An antibody Fv against a DUF2188 domain from Thiothrix

An exposed stretch of β-strand poses a mixed chemical problem: its backbone offers hydrogen bonds, while its side chains alternate between two faces. On this DUF2188 domain-containing protein from Thiothrix, the site was mostly strand, with aromatic, aliphatic and oppositely charged residues close together. All structures and binding calls here were computed, and none was measured.

Target: MNRTYSVYHDGVELLETESRRQAIQLAKAKADEWQAAIHIYENDEITGDQWLIMRVEPTQGKEVSP

Starting Fv: VH: QVQLQESGPGLVKPSETLSLTCTVSGGSINEDGDSWGWIRQPPGKGLEWIGSIYFGGTTYYNPSLKSRVTISVDTSKNQFSLKMNSMTAADTAVYYCARGREFRYYYSRGPLTVLFDYWGQGTLVTVSS VL: QSALTQPPSVSGAPGQRVAISCTGSSAYIGAGNNVHWYQQLPRTAPKLLIYGNSKRRSGVPDRFSGSQSGTSASLVITGLQPEDEADYFCQSYDSSISVVVFGTGTKVTVL

Co-folded model of the target and the binder:
């Protein structure tokens, strides 16, 4: 059975995808862009339950040169 | 299966600080979606949420207790802890630790919620001189 | 000083139906908030029974059911059994301030 993932900011769903990688990538980008926590839920399409699996926080606001 | 067990002193003198620890087994406190909570129950009375901590250190506290409560995590020991300052007789209660889960119901589009799906046995803390 | 009010006690004979109400402000029950229910058997820790208003946790008998309407939630036990004698608590969450609230609790007595 395929799992889907929902990416949320402040109660608003930004994306629903079958790709965990895509969900994480968007969440990291938006957390940095908006300086806010972005939440990822795993969806059970049969029951309709959405369970939090990840809280993505912004990285530090300062660029680090290699 | 996740199991939780409280440990700490059963007797605390008035004005002293309560320090309790919850040991988690059968699962990791490092799971990025879970929260870890403390709930208390005075003898013969109802449940009062004290506070919760998420992986990464973010804490939420009952506003009525926030000024004297600290919750922390020790990932190396798979434990989380409660400190409560300035104990009084009114703080005599059974103290529970619990795992919190954040949940939404896709079809309702309602706000998120938190529930506690695993609880420790509880430990009685008596505040007496 | 709970924001969620329950009757202090209800009772019934074996086989009967009992209902436990949980009422609160619209911040806790209205506006689509989810209500969860816990059973606390004598001298034991609470145990999650019903979540998301009406969903039974795995292993919970189907004689337990939950519902929510308006600013009230309800837990119903049909076919009441002696082992159902316990305290029952509703619980909600105010996501705007990240606060968990338990109901005042209801003692169920089996006659």
């Amino acid at each position: 059975m395929n799992r889907t993932y929902s990416v949320y900011h402040d109660g608003v769903e930004l994306l629903e995808t079958e790709s965990r990688r895509q969900a994480i990538q968007l969440a990291k980008a938006k957390a940095d862009e908006w300086q806010a926590a972005i939440h990822i839920y795993e969806n059970d399409e049969i029951t309709g339950d959405q369970w939090l699996i990840m809280r993505v926080e912004p990285t530090q606001g300062k660029e680090v040169s290699p | 299966q996740v199991q939780l067990q409280e440990s700490g002193p059963g007797l605390v003198k008035p004005s002293e600080t309560l320090s309790l620890t919850c040991t988690v087994s059968g699962g990791s406190i490092n799971e990025d979606g879970d929260s870890w909570g403390w709930i208390r129950q005075p003898p013969g009375k109802g449940l009062e949420w004290i506070g919760s901590i998420y992986f990464g250190g973010t804490t939420y506290y009952n506003p009525s207790l926030k000024s004297r409560v600290t919750i922390s995590v020790d990932t190396s020991k798979n434990q989380f802890s409660l400190k409560m300052n300035s104990m009084t007789a009114a703080d005599t209660a059974v103290y529970y630790c619990a795992r919190g889960r954040e949940f939404r119901y896709y079809y309702s589009r309602g706000p998120l919620t938190v529930l506690f799906d695993y609880w420790g046995q509880g430990t009685l803390v008596t505040v007496s001189s | 000083q709970s924001a969620l009010t329950q009757p202090p006690s209800v009772s019934g004979a074996p086989g009967q139906r009992v209902a436990i109400s949980c009422t609160g402000s619209s911040a806790y029950i209205g506006a689509g908030n989810n209500v969860h229910w816990y059973q606390q058997l004598p001298r034991t820790a609470p145990k999650l029974l019903i979540y998301g208003n009406s969903k039974r946790r795995s292993g919970v008998p189907d004689r337990f059911s939950g519902s929510q309407s308006g600013t009230s939630a309800s837990l119903v036990i049909t076919g009441l059994q002696p082992e159902d004698e316990a305290d029952y608590f509703c619980q909600s969450y105010d996501s705007s301030i990240s606060v968990v609230v338990f109901g005042t609790g209801t003692k169920v007595t089996v006659l």

Numbering is sequential along each chain. Binder residues carry VH or VL, and unprefixed residues belong to the target. In the starting model, CDR-H3 ran along G48 to L52, pairing backbone with backbone. CDR-H1 and CDR-H2 covered I53 to R55, and VL met T47, D49 and W51. Each mutant was built on the current lead, initially this Fv, and compared with it.

VL K55→Y was predicted to bind less well. The CDR-L2 lysine had formed a salt bridge with D49 and a hydrogen bond to the T47 backbone. The mutant gave no reliable pose, but losing the positive charge beside D49 was a plausible cause.

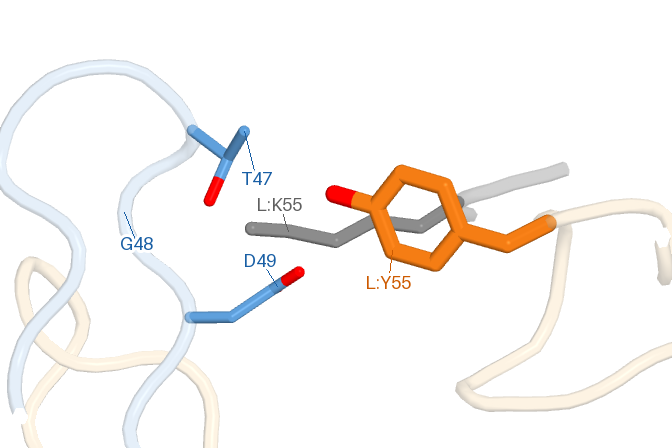
VL K55→Y beside T47, G48 and D49, with the old side chain gray, the new one orange and target residues blue. Each close-up shows one of several predicted models, with close polar atoms joined by dashes; the text goes by what most predictions agree on, which may be fewer bonds.

For VH D32→V, the prediction was reduced binding. This CDR-H1 aspartate had rested against M54. Valine might seem a natural neighbor for methionine, yet the complex could not be modelled confidently, and the contacts left the loss unexplained.

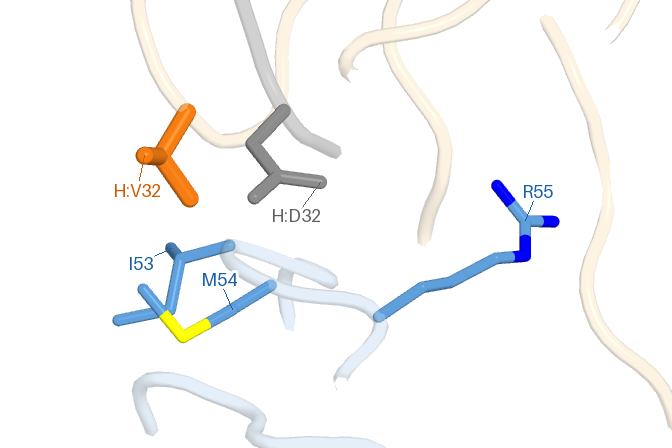
VH D32→V near I53, M54 and R55.

VH D32→V + G33→N looked like a large step backward in the modelling, again with an uncertain pose. VH G33 had made a backbone hydrogen bond with I53. The drop exceeded that of the valine alone, suggesting that asparagine crowded this close approach or disfavored a backbone shape open to glycine.

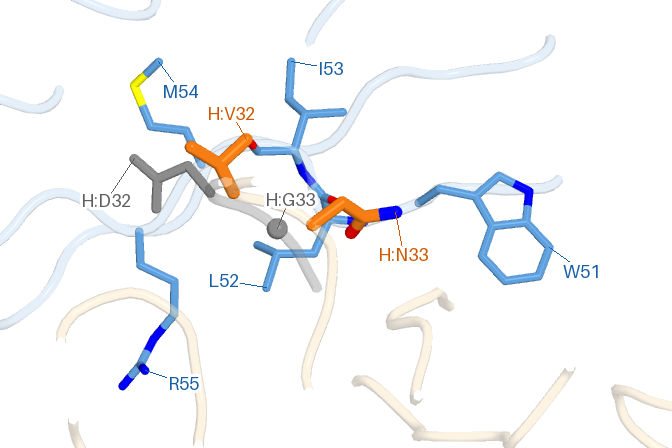
VH D32→V + G33→N, laid onto the earlier pose, with W51 through R55.

VH G33→T + Y54→K was predicted to bind more weakly than the lead and had no dependable pose. Threonine added a branched side chain next to I53, while lysine put a positive charge where the CDR-H2 tyrosine had packed on R55. Either could have been responsible.

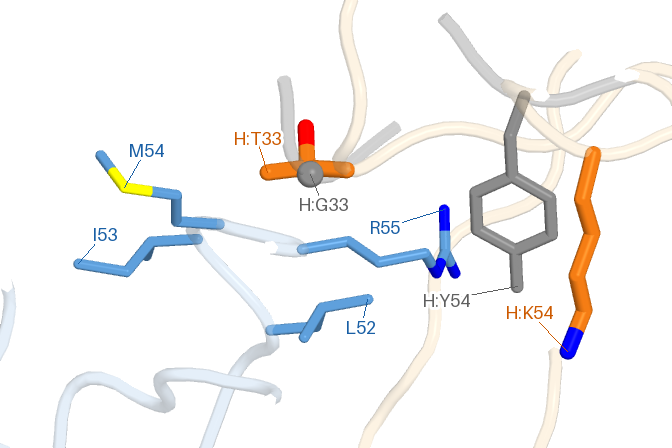
VH G33→T + Y54→K with L52 through R55.

VH D32→F + R104→P sharply reduced predicted binding, leaving the placement unresolved. VH R104 had lain against Y8, Y41 and Q50 and paired with the Q50 backbone. Proline lacks both that reach and an amide hydrogen, so it was a reasonable suspect, although the bulky phenylalanine introduced near M54 could not be cleared.

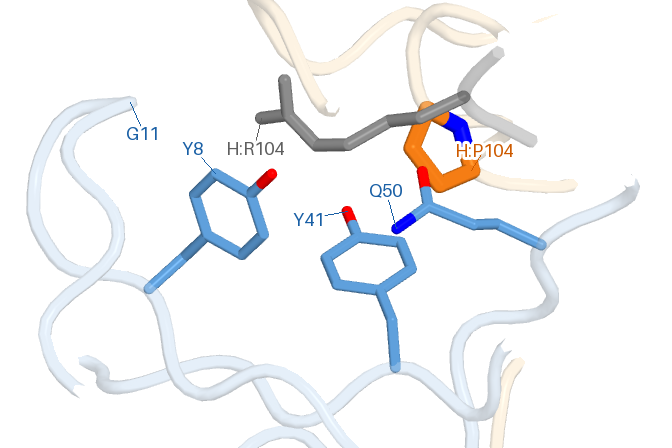
VH R104→P with Y8, G11, Y41 and Q50.

VH Y105→S looked like an improvement in the prediction and became the current lead. The CDR-H3 tyrosine had packed on G48, whereas serine only grazed it. The ring was evidently dispensable; perhaps a smaller residue let the loop settle, but the contacts did not show why.

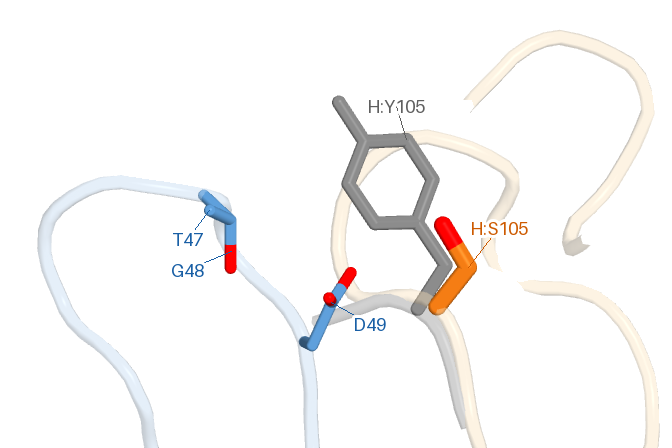
VH Y105→S beside T47, G48 and D49.

VH Y54→E + F103→I was expected to bind about as well as the lead and was not kept. Glutamate retained the packing on R55 and added a salt bridge, while isoleucine kept phenylalanine's contact with W51 but lost that with D49. Elsewhere, VH D34 gained a backbone hydrogen bond with R55, and VH Y106 packed on E16. Gains and losses may have cancelled, or neither mutation mattered much.

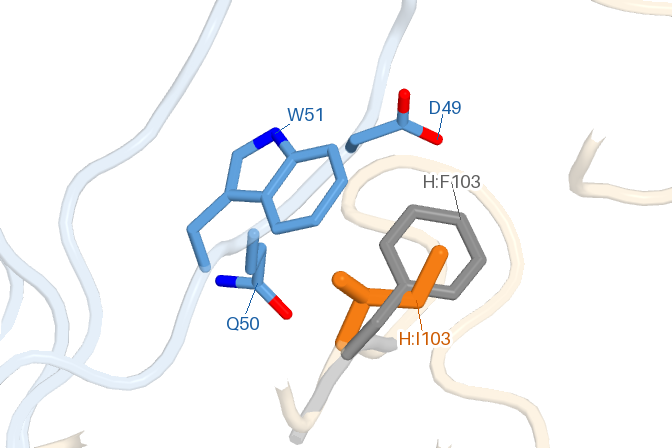
VH F103→I with D49, Q50 and W51.

VH E102→D enhanced predicted binding and was carried forward. In the lead, glutamate had hydrogen-bonded to H39 and Y41 and packed on Y41. Aspartate gave these up, keeping only the packing and backbone hydrogen bond with L52. The shorter side chain may have fitted the backbone pairing with less strain.

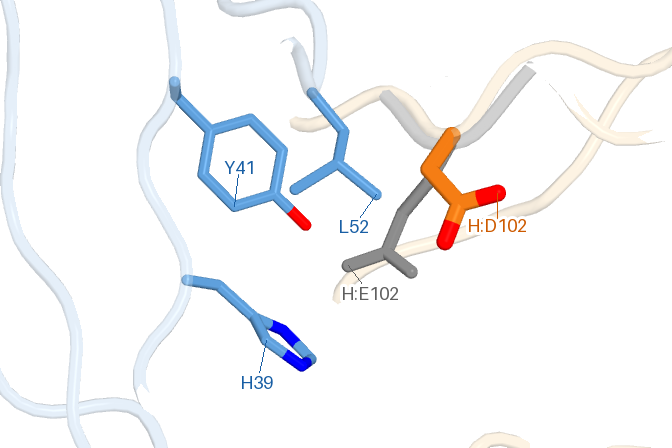
VH E102→D with H39, Y41 and L52.

VL Y51→F came out of the modelling as a step backward. This framework position still packed on W51, but without the hydroxyl its hydrogen bond to D49 vanished, and VL K55 also lost its bond to the T47 backbone. The hydroxyl seemed to support a small polar network around D49.

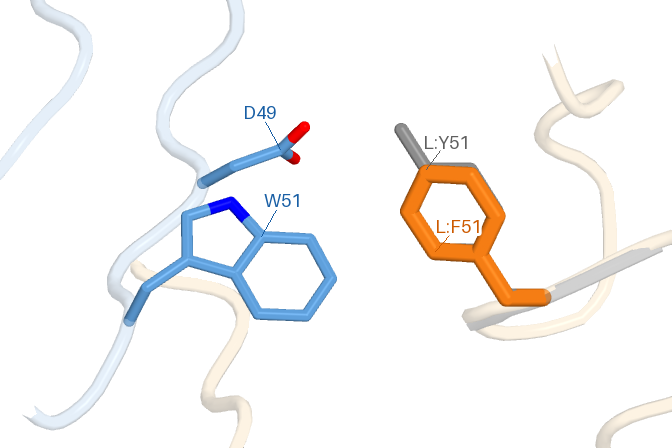
VL Y51→F with D49 and W51.

VH F103→L roughly equalled the lead in predicted binding and was set aside. Leucine covered both D49 and W51, as phenylalanine had, so an aromatic ring appeared unnecessary. Hydrogen bonds appeared from VH G33 to I53 and from VH Y106 to E16, while one that the lead made from VH D32 to the R55 backbone disappeared.

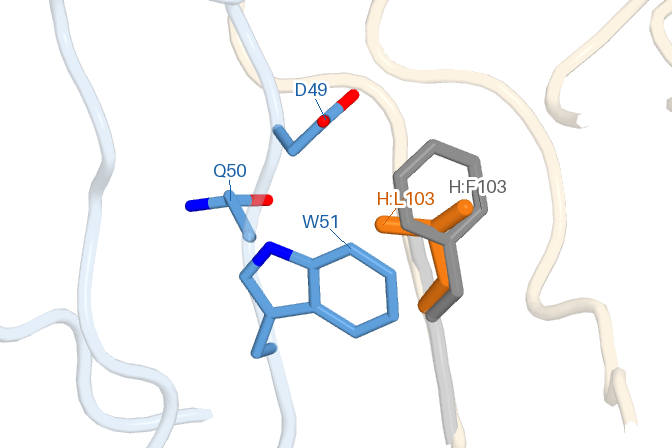
VH F103→L with D49, Q50 and W51.

VH F103→L + Y107→M greatly reduced predicted binding. Leucine again held D49 and W51, but methionine hardly reached G48, where tyrosine had packed. A new salt bridge from VH D102 to R55 and a hydrogen bond from VH R104 to Y8 did not compensate. Because leucine alone had been neutral, methionine was the probable cause: a flexible chain may cover exposed glycine backbone less well than a flat ring.

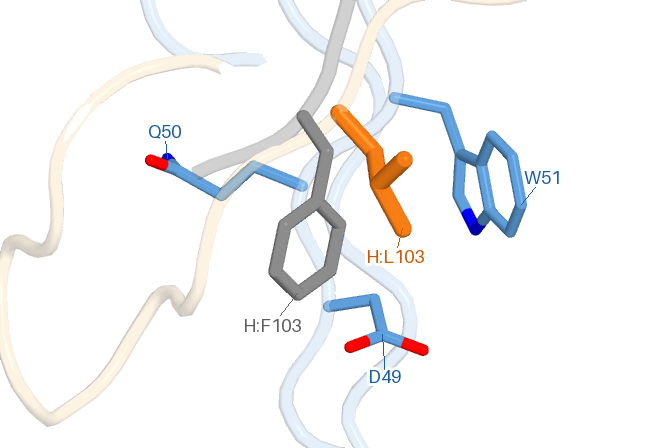
VH F103→L, from the double mutant, with D49, Q50 and W51.

VH G33→D looked like a large setback in the prediction, and no pose was trustworthy. In the current lead, glycine only brushed L52, I53 and M54. Yet every mutant replacing it had fared worse, suggesting that its value lay in its small size or backbone freedom.

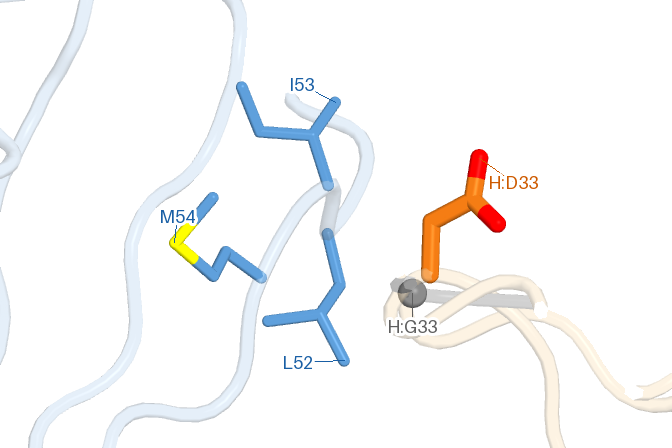
VH G33→D beside L52, I53 and M54.

VH Y54→N + D102→E was expected to bind far more weakly than the lead. Asparagine still packed on R55, and glutamate kept the L52 contacts while gaining a salt bridge with R55. The reversal undid an earlier gain, and asparagine offers less surface than tyrosine, but the contacts did not account for so large a loss or divide it between the two.

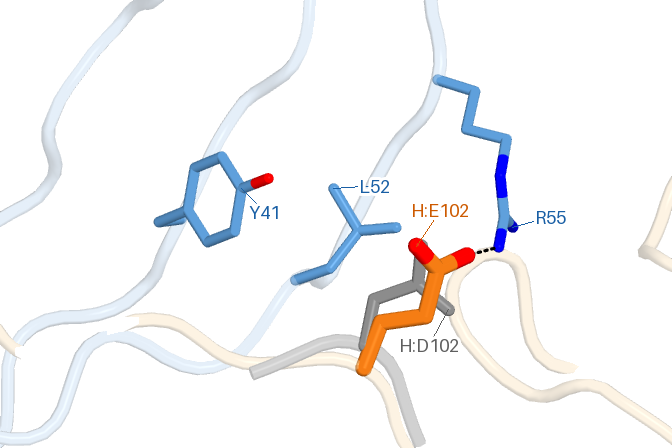
VH D102→E with Y41, L52 and R55.

VH Y106→L + Y107→F improved predicted binding and became the current lead. Leucine preserved the backbone hydrogen bond with G48 and the packing on G48 and Q50, and also reached N43. Phenylalanine extended its position's coverage from G48 to I46 and T47, and VH R104 gained a hydrogen bond to Y41. The pair seemed to fit this loop more closely, though neither mutation was tested alone.

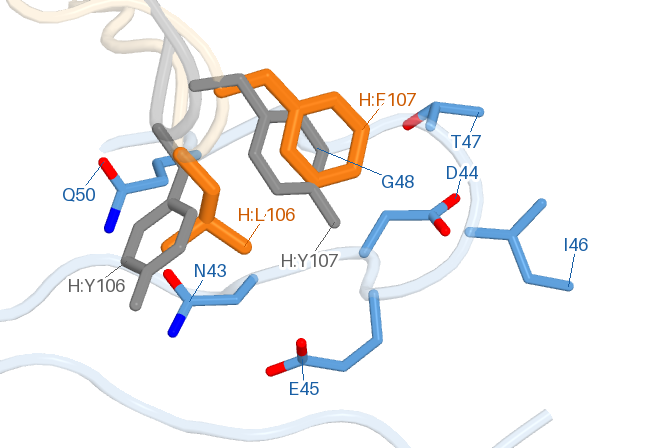
VH Y106→L + Y107→F with N43 through G48, and Q50.

VH L112→Y looked like a gain in the modelling and was adopted. Both side chains made only glancing contact with Y41, and the hydrogen bond from VH R104 to Y41 was lost. The contacts therefore offered no explanation, though an effect on the shape of CDR-H3 was possible.

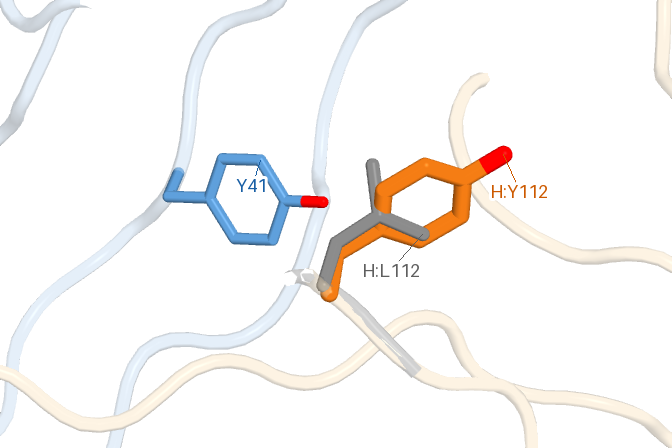
VH L112→Y near Y41.

VL I97→V was predicted to bind much like the lead and was not retained. Neither residue at this CDR-L3 position touched the target consistently, so removing one methyl group probably had little to disturb.

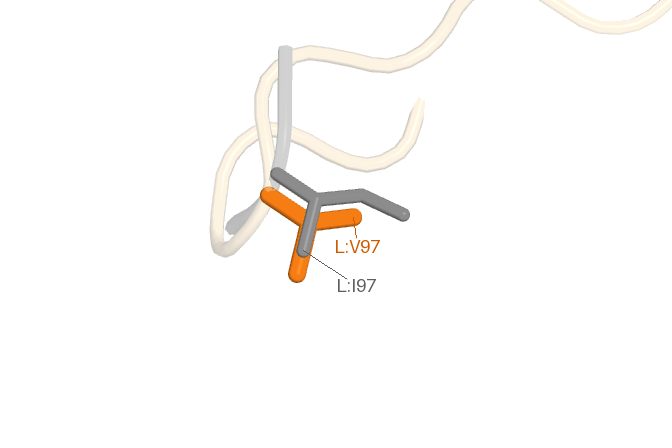
VL I97→V, with no target residue close enough to draw.

The best design carried VH E102→D + Y105→S + Y106→L + Y107→F + L112→Y, with VL unchanged. It was predicted to bind far better than the start, through a confidently modelled interface.

Final Fv: VH: QVQLQESGPGLVKPSETLSLTCTVSGGSINEDGDSWGWIRQPPGKGLEWIGSIYFGGTTYYNPSLKSRVTISVDTSKNQFSLKMNSMTAADTAVYYCARGRDFRSLFSRGPYTVLFDYWGQGTLVTVSS VL: QSALTQPPSVSGAPGQRVAISCTGSSAYIGAGNNVHWYQQLPRTAPKLLIYGNSKRRSGVPDRFSGSQSGTSASLVITGLQPEDEADYFCQSYDSSISVVVFGTGTKVTVL

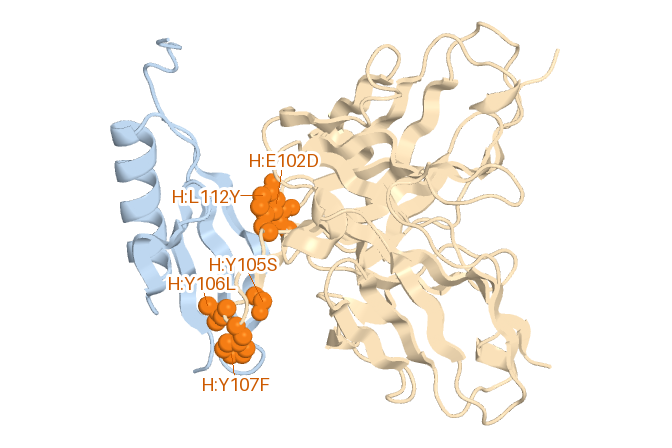
The final complex, with the target pale blue, the binder pale orange and the side chains that differ from the start as orange spheres.

For this target, the predictions favored a CDR-H3 whose backbone paired with L52, Q50 and G48 through VH positions 102, 104 and 106. They preferred aspartate to glutamate at VH 102, serine to tyrosine at VH 105 and tyrosine to leucine at VH 112. VH L106 and F107 worked as a pair around G48, while VH R104 spanned Y8, Y41 and Q50. W51 was covered by VH R101, F103 and L115 and by VL Y51, with leucine also acceptable at VH 103. D49 was best served by the hydroxyl of VL Y51 and the charge of VL K55. At the other end, the favored design kept VH D32 against M54, glycine at VH 33, and VH Y54 and Y60 on R55.

The predictions argued against a side chain at VH 33, valine at VH 32, methionine at VH 107 and removing either polar partner of D49. Proline at VH 104 and lysine or asparagine at VH 54 were suspect, though seen only in combinations. Extra salt bridges to R55 never came with a predicted gain.